Mutating a minibinder against a bacterial ester cyclase

The target is a bacterial ester cyclase, possibly a single domain of the full protein. The site is a face of its beta sheet, together with the neighbouring loops.

Target sequence: MNAEQALKGSLEAFSAHDADAFASFFAEGASAYDPQYPEPLRGKDAIRKDIEDFITALPDLSARMLSLVGNSDVAAAEMEITGTHTGPFVTPEGTVPPTNKTLRMQVGLFVRVDGEGKIVENNRYYDMMSVANQLGLS

Starting binder, 68 residues: SIAEELAEEVVREAAKVYSPSVVKKFKEDAEIAANNDEDEETNEEILRIMLKVIEKRRKRLEKAKGLS

Computed backbone of the complex, before any changes:
Amino acid sequence: MNAEQALKGSLEAFSAHDADAFASFFAEGASAYDPQYPEPLRGKDAIRKDIEDFITALPDLSARMLSLVGNSDVAAAEMEITGTHTGPFVTPEGTVPPTNKTLRMQVGLFVRVDGEGKIVENNRYYDMMSVANQLGLS
Amino acid sequence: SIAEELAEEVVREAAKVYSPSVVKKFKEDAEIAANNDEDEETNEEILRIMLKVIEKRRKRLEKAKGLS
Repeated sequence: MNAEQALKGSLEAFSAHDADAFASFFAEGASAYDPQYPEPLRGKDAIRKDIEDFITALPDLSARMLSLVGNSDVAAAEMEITGTHTGPFVTPEGTVPPTNKTLRMQVGLFVRVDGEGKIVENNRYYDMMSVANQLGLS
Repeated sequence: SIAEELAEEVVREAAKVYSPSVVKKFKEDAEIAANNDEDEETNEEILRIMLKVIEKRRKRLEKAKGLS
């Protein structure tokens, strides 16, 4: 499985709200870099929980892949996420009660895979301040 | 090469709108993409997506500050 297939499969799992399937694309020692965390998420279990928490916060989320390209080693994508913040939002700084506000965000994604095609590094690029503003938290 | 030039542009443009730690991640990613030997056209497309992500960040920052 090359990097493009791994990234595409992981995003399809995310779009299906399936945190276990999402995590299955990652290596056990994978890291995910996300602007909301001062340190990367490390390990498959942390990566799974992060996605599960996000789905819990926006249980109606819809994701659309705007672009996707990759080679054997690395892949990049752009994704648009929309949803309503109707569930508790677990963050590094605490749990935010539902605001019932609509969230629309665009995420740039970059992944690198190992020799078996498992994602070892997942870099997420999005505007955290925009997210906070949309939810009324800034 | 074109990919190498694009990778340098990714770093320069990211530095305008992201923190140093995020710029470091862009640099690492761009270098991996630019140095892959499989398919130059694909490597260029990966780097152009990175530039597009950076450009969208810049435009959002300008809009938020009223600097458009």

Every structure and binding change here was computed, and none was observed in an experiment. Each mutant was made from the best design so far, which I call the template.

The starting binder laid its second and third helices across the sheet. Its nonpolar side chains met target V69, V74, F110 and Y125, while polar ones reached target N71, E78, E121 and D127.

The first mutant combined N43H, E45N and R57T, and was predicted to weaken the association relative to the template. In helix 3, H43 kept the hydrogen bond to target N71, N45 stayed against target V69, and T57 newly reached target D127. Binder N36 lost its hold on target N71 and D73, but no single mutation could be blamed.

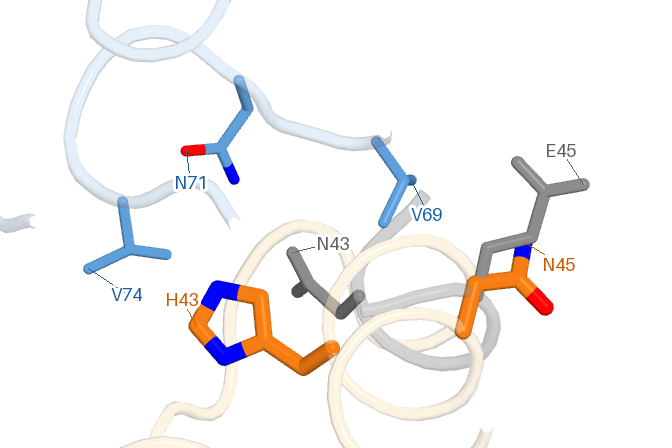
N43H and E45N near target V69, N71 and V74, with old side chains in gray, new ones in orange and target residues in blue. Here and below, any dashes link polar atoms that lie close in one sampled model; the text counts only contacts that most of the models share.

When V53K was introduced in helix 3, the modelled complex was weaker. Lysine lay against target G108 and Y125 just as valine had, so the likely cost was putting a charge on a largely nonpolar patch.

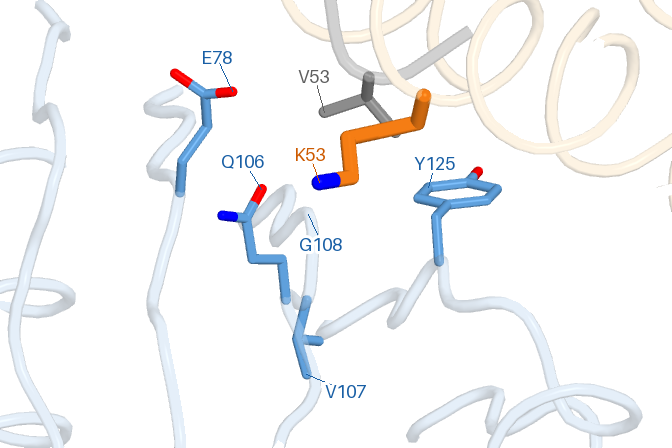
V53K with target E78, Q106, G108 and Y125.

In silico, the affinity of K25E declined. This helix 2 residue stayed against target Y33 and gained contact with target Y125, including a backbone hydrogen bond. However, it gave up the salt bridge to target E121, and another acid near that glutamate was probably unwelcome.

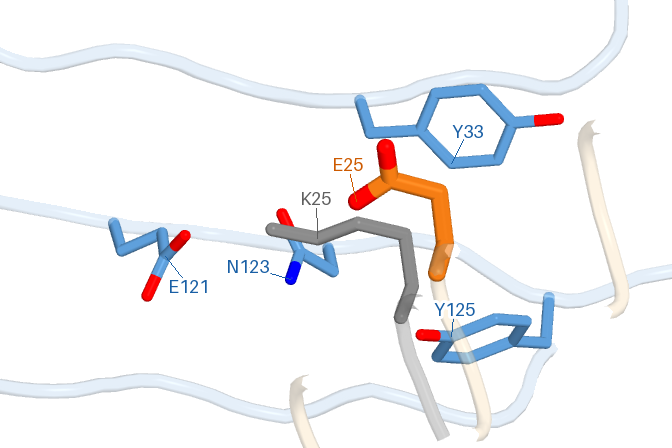
K25E with target Y33, E121, N123 and Y125.

V53N weakened the predicted association. Asparagine kept target G108 but traded target Y125 for E78, and binder M50 came away from target F110. Together with the lysine result, this suggested that position 53 preferred a nonpolar side chain.

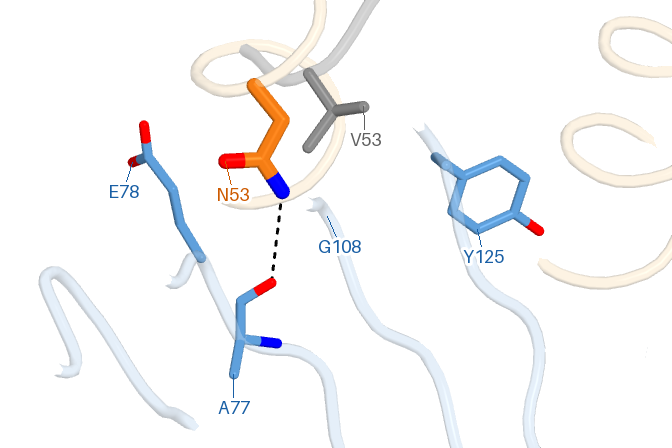
V53N with target E78, G108 and Y125.

With V22F, F26I and I46A together, the predicted complex was far weaker, and no reliable binding pose emerged. Binder V22 and F26 had rested on target Y125, while I46 had covered target V69, G70, N71 and V74. Reshaping both hydrophobic patches at once may have spoiled the fit.

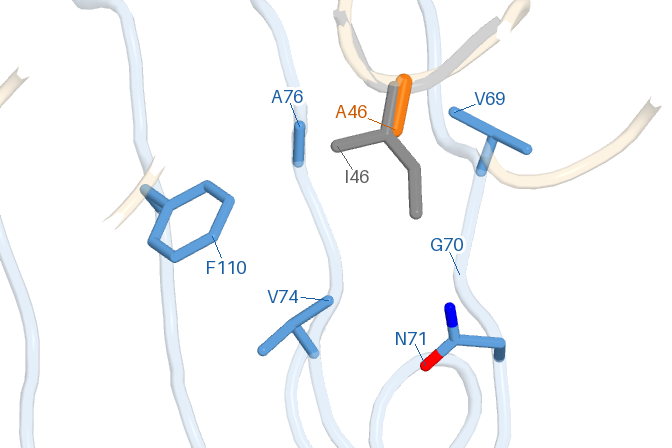
I46A laid onto the earlier design's pose, with target V69, G70, N71 and V74.

The computed affinity of the K52H and K56Q mutant was on par with the template, which was kept. Both helix 3 lysines had formed salt bridges with target E78. H52 offered a hydrogen bond instead, and Q56 only grazed target Q106, where lysine had hydrogen bonded. Those salt bridges therefore seemed dispensable.

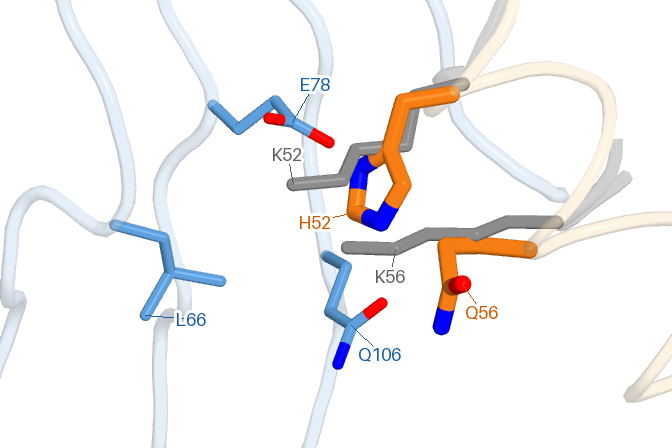
K52H and K56Q with target E78 and Q106.

Combining D29T, A33R and R57Q greatly weakened the predicted association and left no trustworthy pose. Binder D29 had hydrogen bonded to target N123, A33 had just brushed target V74, and R57 had no lasting contact. Arginine may have been too bulky at position 33, though it was never tested alone.

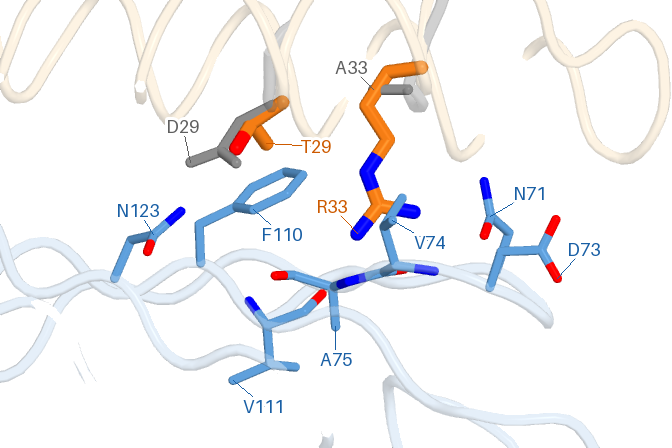
D29T and A33R laid onto the earlier design's pose, with target V74, F110 and N123.

When T42I and R60Q were introduced, the modelled complex was tighter, and this mutant became the template. Near the start of helix 3, isoleucine met target G70 and N71 as threonine had. At the far end, glutamine replaced a salt bridge to target D127 with a hydrogen bond. These contacts did not show which mutation helped.

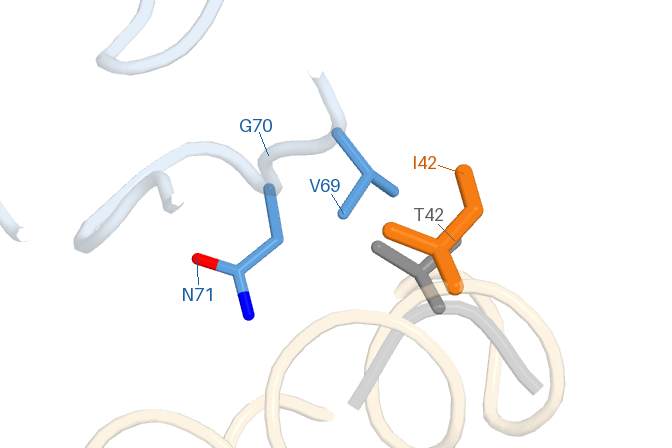
T42I with target V69, G70 and N71.

In silico, Q60Y had far lower affinity than the new template. Tyrosine reached beyond target D127 to M129 and S130 and hydrogen bonded to the S130 backbone, but lost the bond to D127. Perhaps the ring fitted poorly against this loop despite its wider reach.

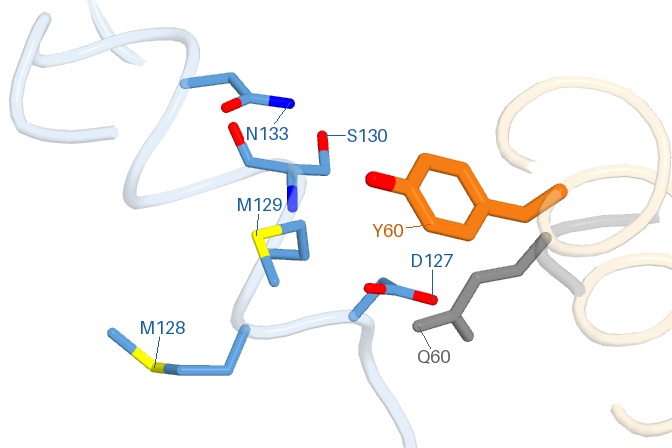
Q60Y with target D127, M129 and S130.

N43S with M50K sharply weakened the predicted association. The shorter serine lost the hydrogen bond to target N71, and lysine put a charge where methionine had lain against target F110. Binder F26 also lost contact with that ring. Either mutation could plausibly have hurt.

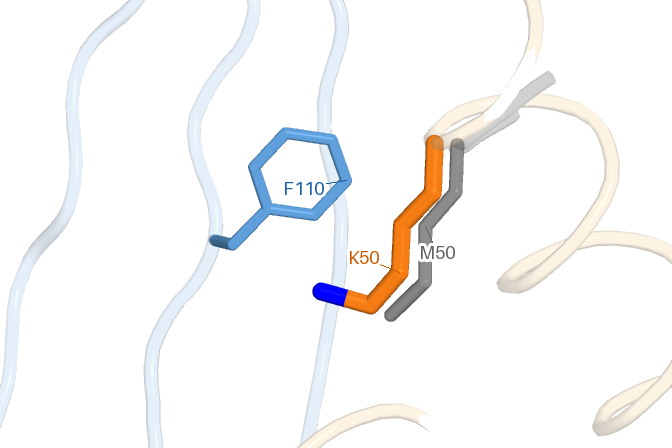
M50K with target F110.

With E8A, S21E and I42V, the computed complex was tighter, and all three were carried forward. Positions 8 and 21 had no persistent target contact before or after, and valine kept isoleucine's contacts with target G70 and N71. Binder V22 picked up target Y33, and binder D29 no longer sat close to target E121. The gain may have been indirect, and the mutated residues' own contacts did not explain it.

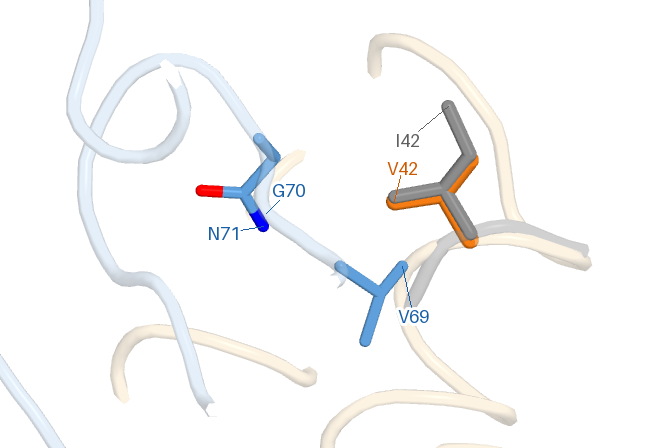
I42V with target V69, G70 and N71.

The predicted affinity of F26Y fell far below the template's. In helix 2, phenylalanine had touched both target F110 and Y125, whereas tyrosine kept only Y125. The added hydroxyl presumably did not suit this aromatic cluster.

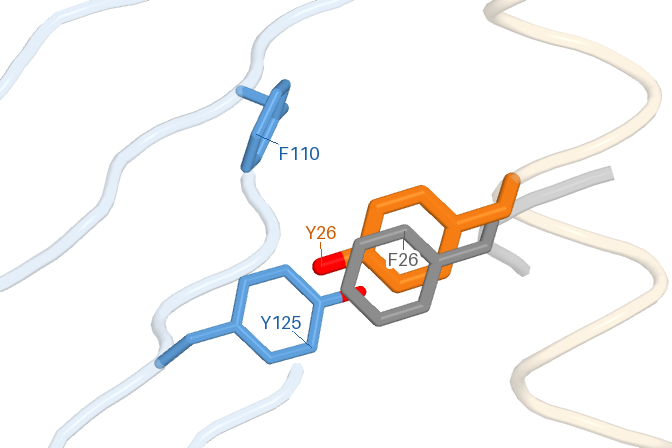
F26Y with target F110 and Y125.

A33Y weakened the modelled association. Alanine had only skimmed target N71 and V74, while tyrosine pressed against target V74 and F110. Meanwhile binder F26 lost target F110, and binder Y18 and V22 lost target Y125, suggesting that the large ring displaced more useful packing.

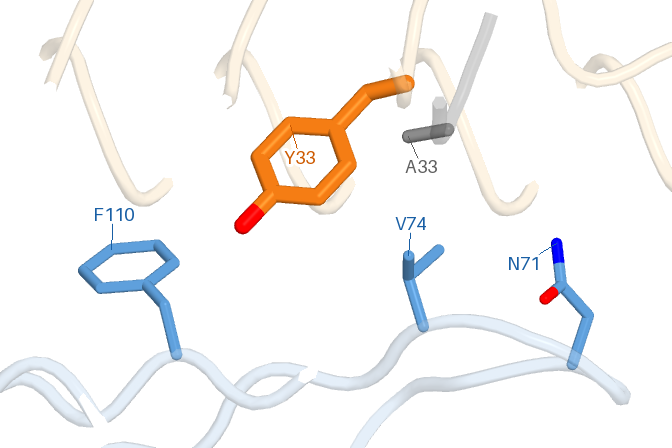
A33Y with target N71, V74 and F110.

When Y18N was introduced, the predicted complex was much weaker. In the loop before helix 2, tyrosine had lain against target Y125, which asparagine could hardly reach. The lost aromatic contact was the likely cause.

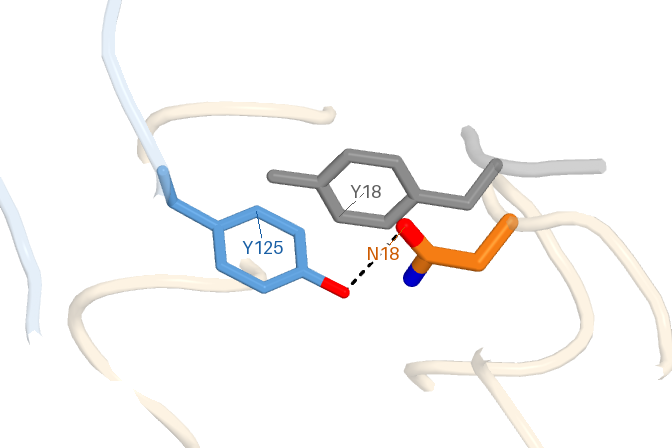
Y18N with target Y125.

In silico, affinity declined steeply for E45D with I49R. Aspartate kept the contact with target V69. Binder I49 had sat against target A76 and E78, while arginine lay over target V69 and A76 without a salt bridge to E78. A charge on those nonpolar residues was a plausible cost, although the two mutations were not separated.

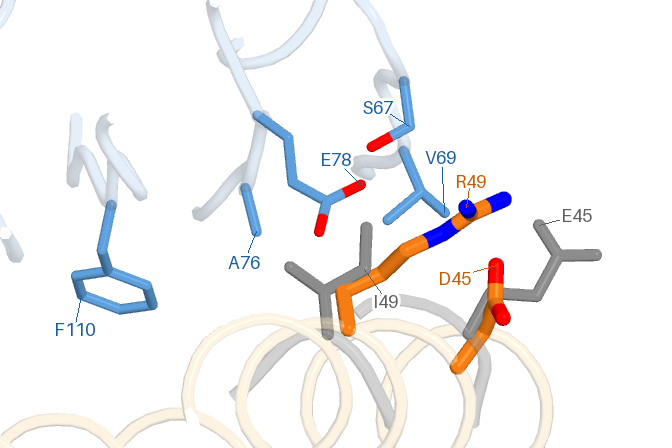
I49R and E45D with target V69, A76 and E78.

D29F strengthened the predicted association and became the template. In this background, the helix 2 aspartate had made a salt bridge to target R112 and a hydrogen bond to target N123. Phenylalanine gave up both and settled against target V74, F110 and V111. Covering that hydrophobic patch apparently outweighed those bonds and the lost salt bridge between binder K25 and target E121.

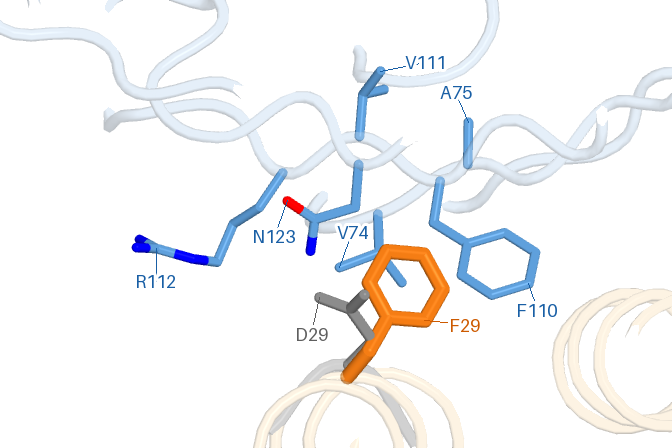
D29F with target V74, F110, V111, R112 and N123.

With V42T, the modelled complex was about as tight as before, so valine stayed. Both side chains rested against target N71. Restoring the original threonine at no clear cost suggested that this position did not need a purely nonpolar residue.

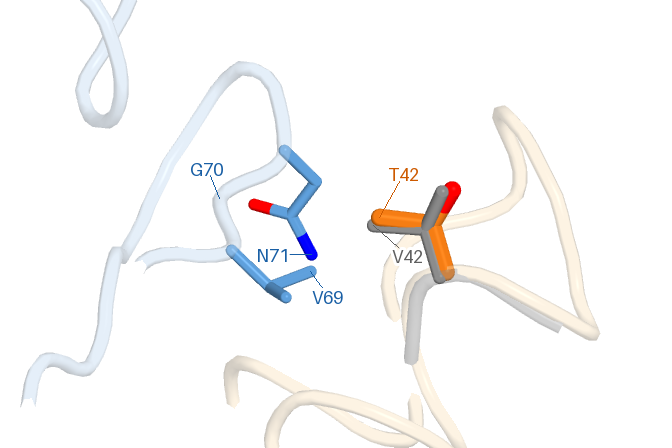
V42T with target V69, G70 and N71.

The computed affinity of the F29Y, I46T and M50L mutant was far below the template's. Y29 kept the ring's contacts and added hydrogen bonds to target E121 and N123, and L50 still met target F110. T46, however, only brushed the surface around target V69 and G70 that isoleucine had covered. Losing that packing was a reasonable suspect, but none of the three was tested alone.

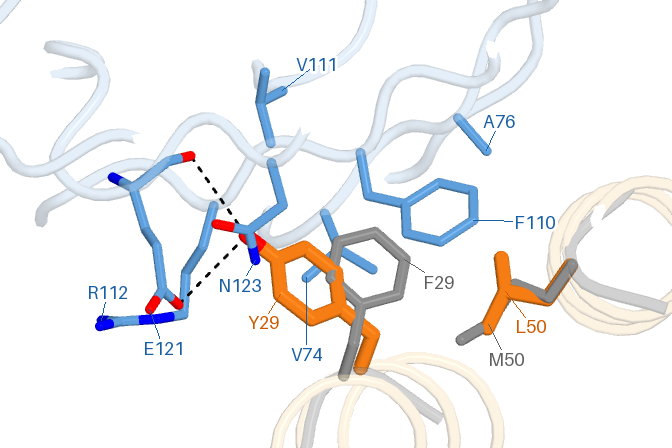
F29Y and M50L with target V74, F110, E121 and N123.

The best design overall was the template that emerged with D29F, carrying E8A, S21E, D29F, T42V and R60Q relative to the start. Its interface was modelled with confidence, and its predicted binding was far better than the starting binder's.

Final sequence: SIAEELAAEVVREAAKVYSPEVVKKFKEFAEIAANNDEDEEVNEEILRIMLKVIEKRRKQLEKAKGLS

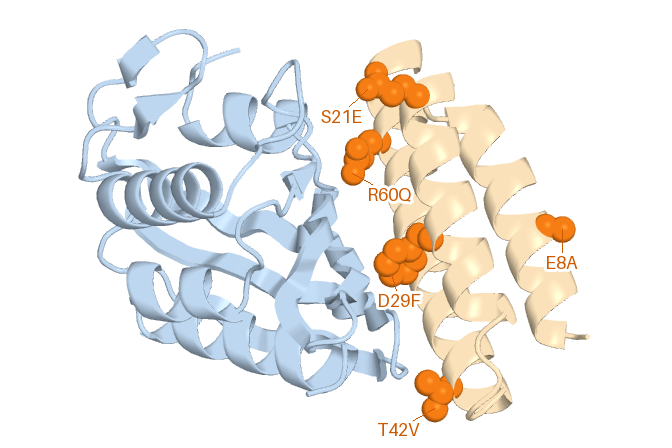
The final complex, with the target in pale blue, the binder in pale orange and side chains that differ from the start as orange spheres.

For this target, the predictions favor hydrophobic coverage of the sheet. The clearest preferences on the binder were phenylalanine at 29 against target V74, F110 and V111, phenylalanine at 26 between target F110 and Y125, and tyrosine at 18 and valine at 53 against target Y125. Binder I46, I49 and M50 extended that surface over target V69, A76 and F110 and look worth keeping, though they were only changed in combinations.

Around the edge, the predictions favor keeping binder K25 by target Y33 and a modest polar residue such as glutamine at 60 by target D127. Binder N36, E38 and N43 supplied hydrogen bonds to the target's N71 to D73 loop. Position 42 tolerated valine or threonine, and the lysines at 52 and 56 seemed replaceable. The things to avoid are charged or polar residues at 53, an acid at 25, a hydroxyl on the ring at 26, a short polar residue at 18, and tyrosine at 33 or 60.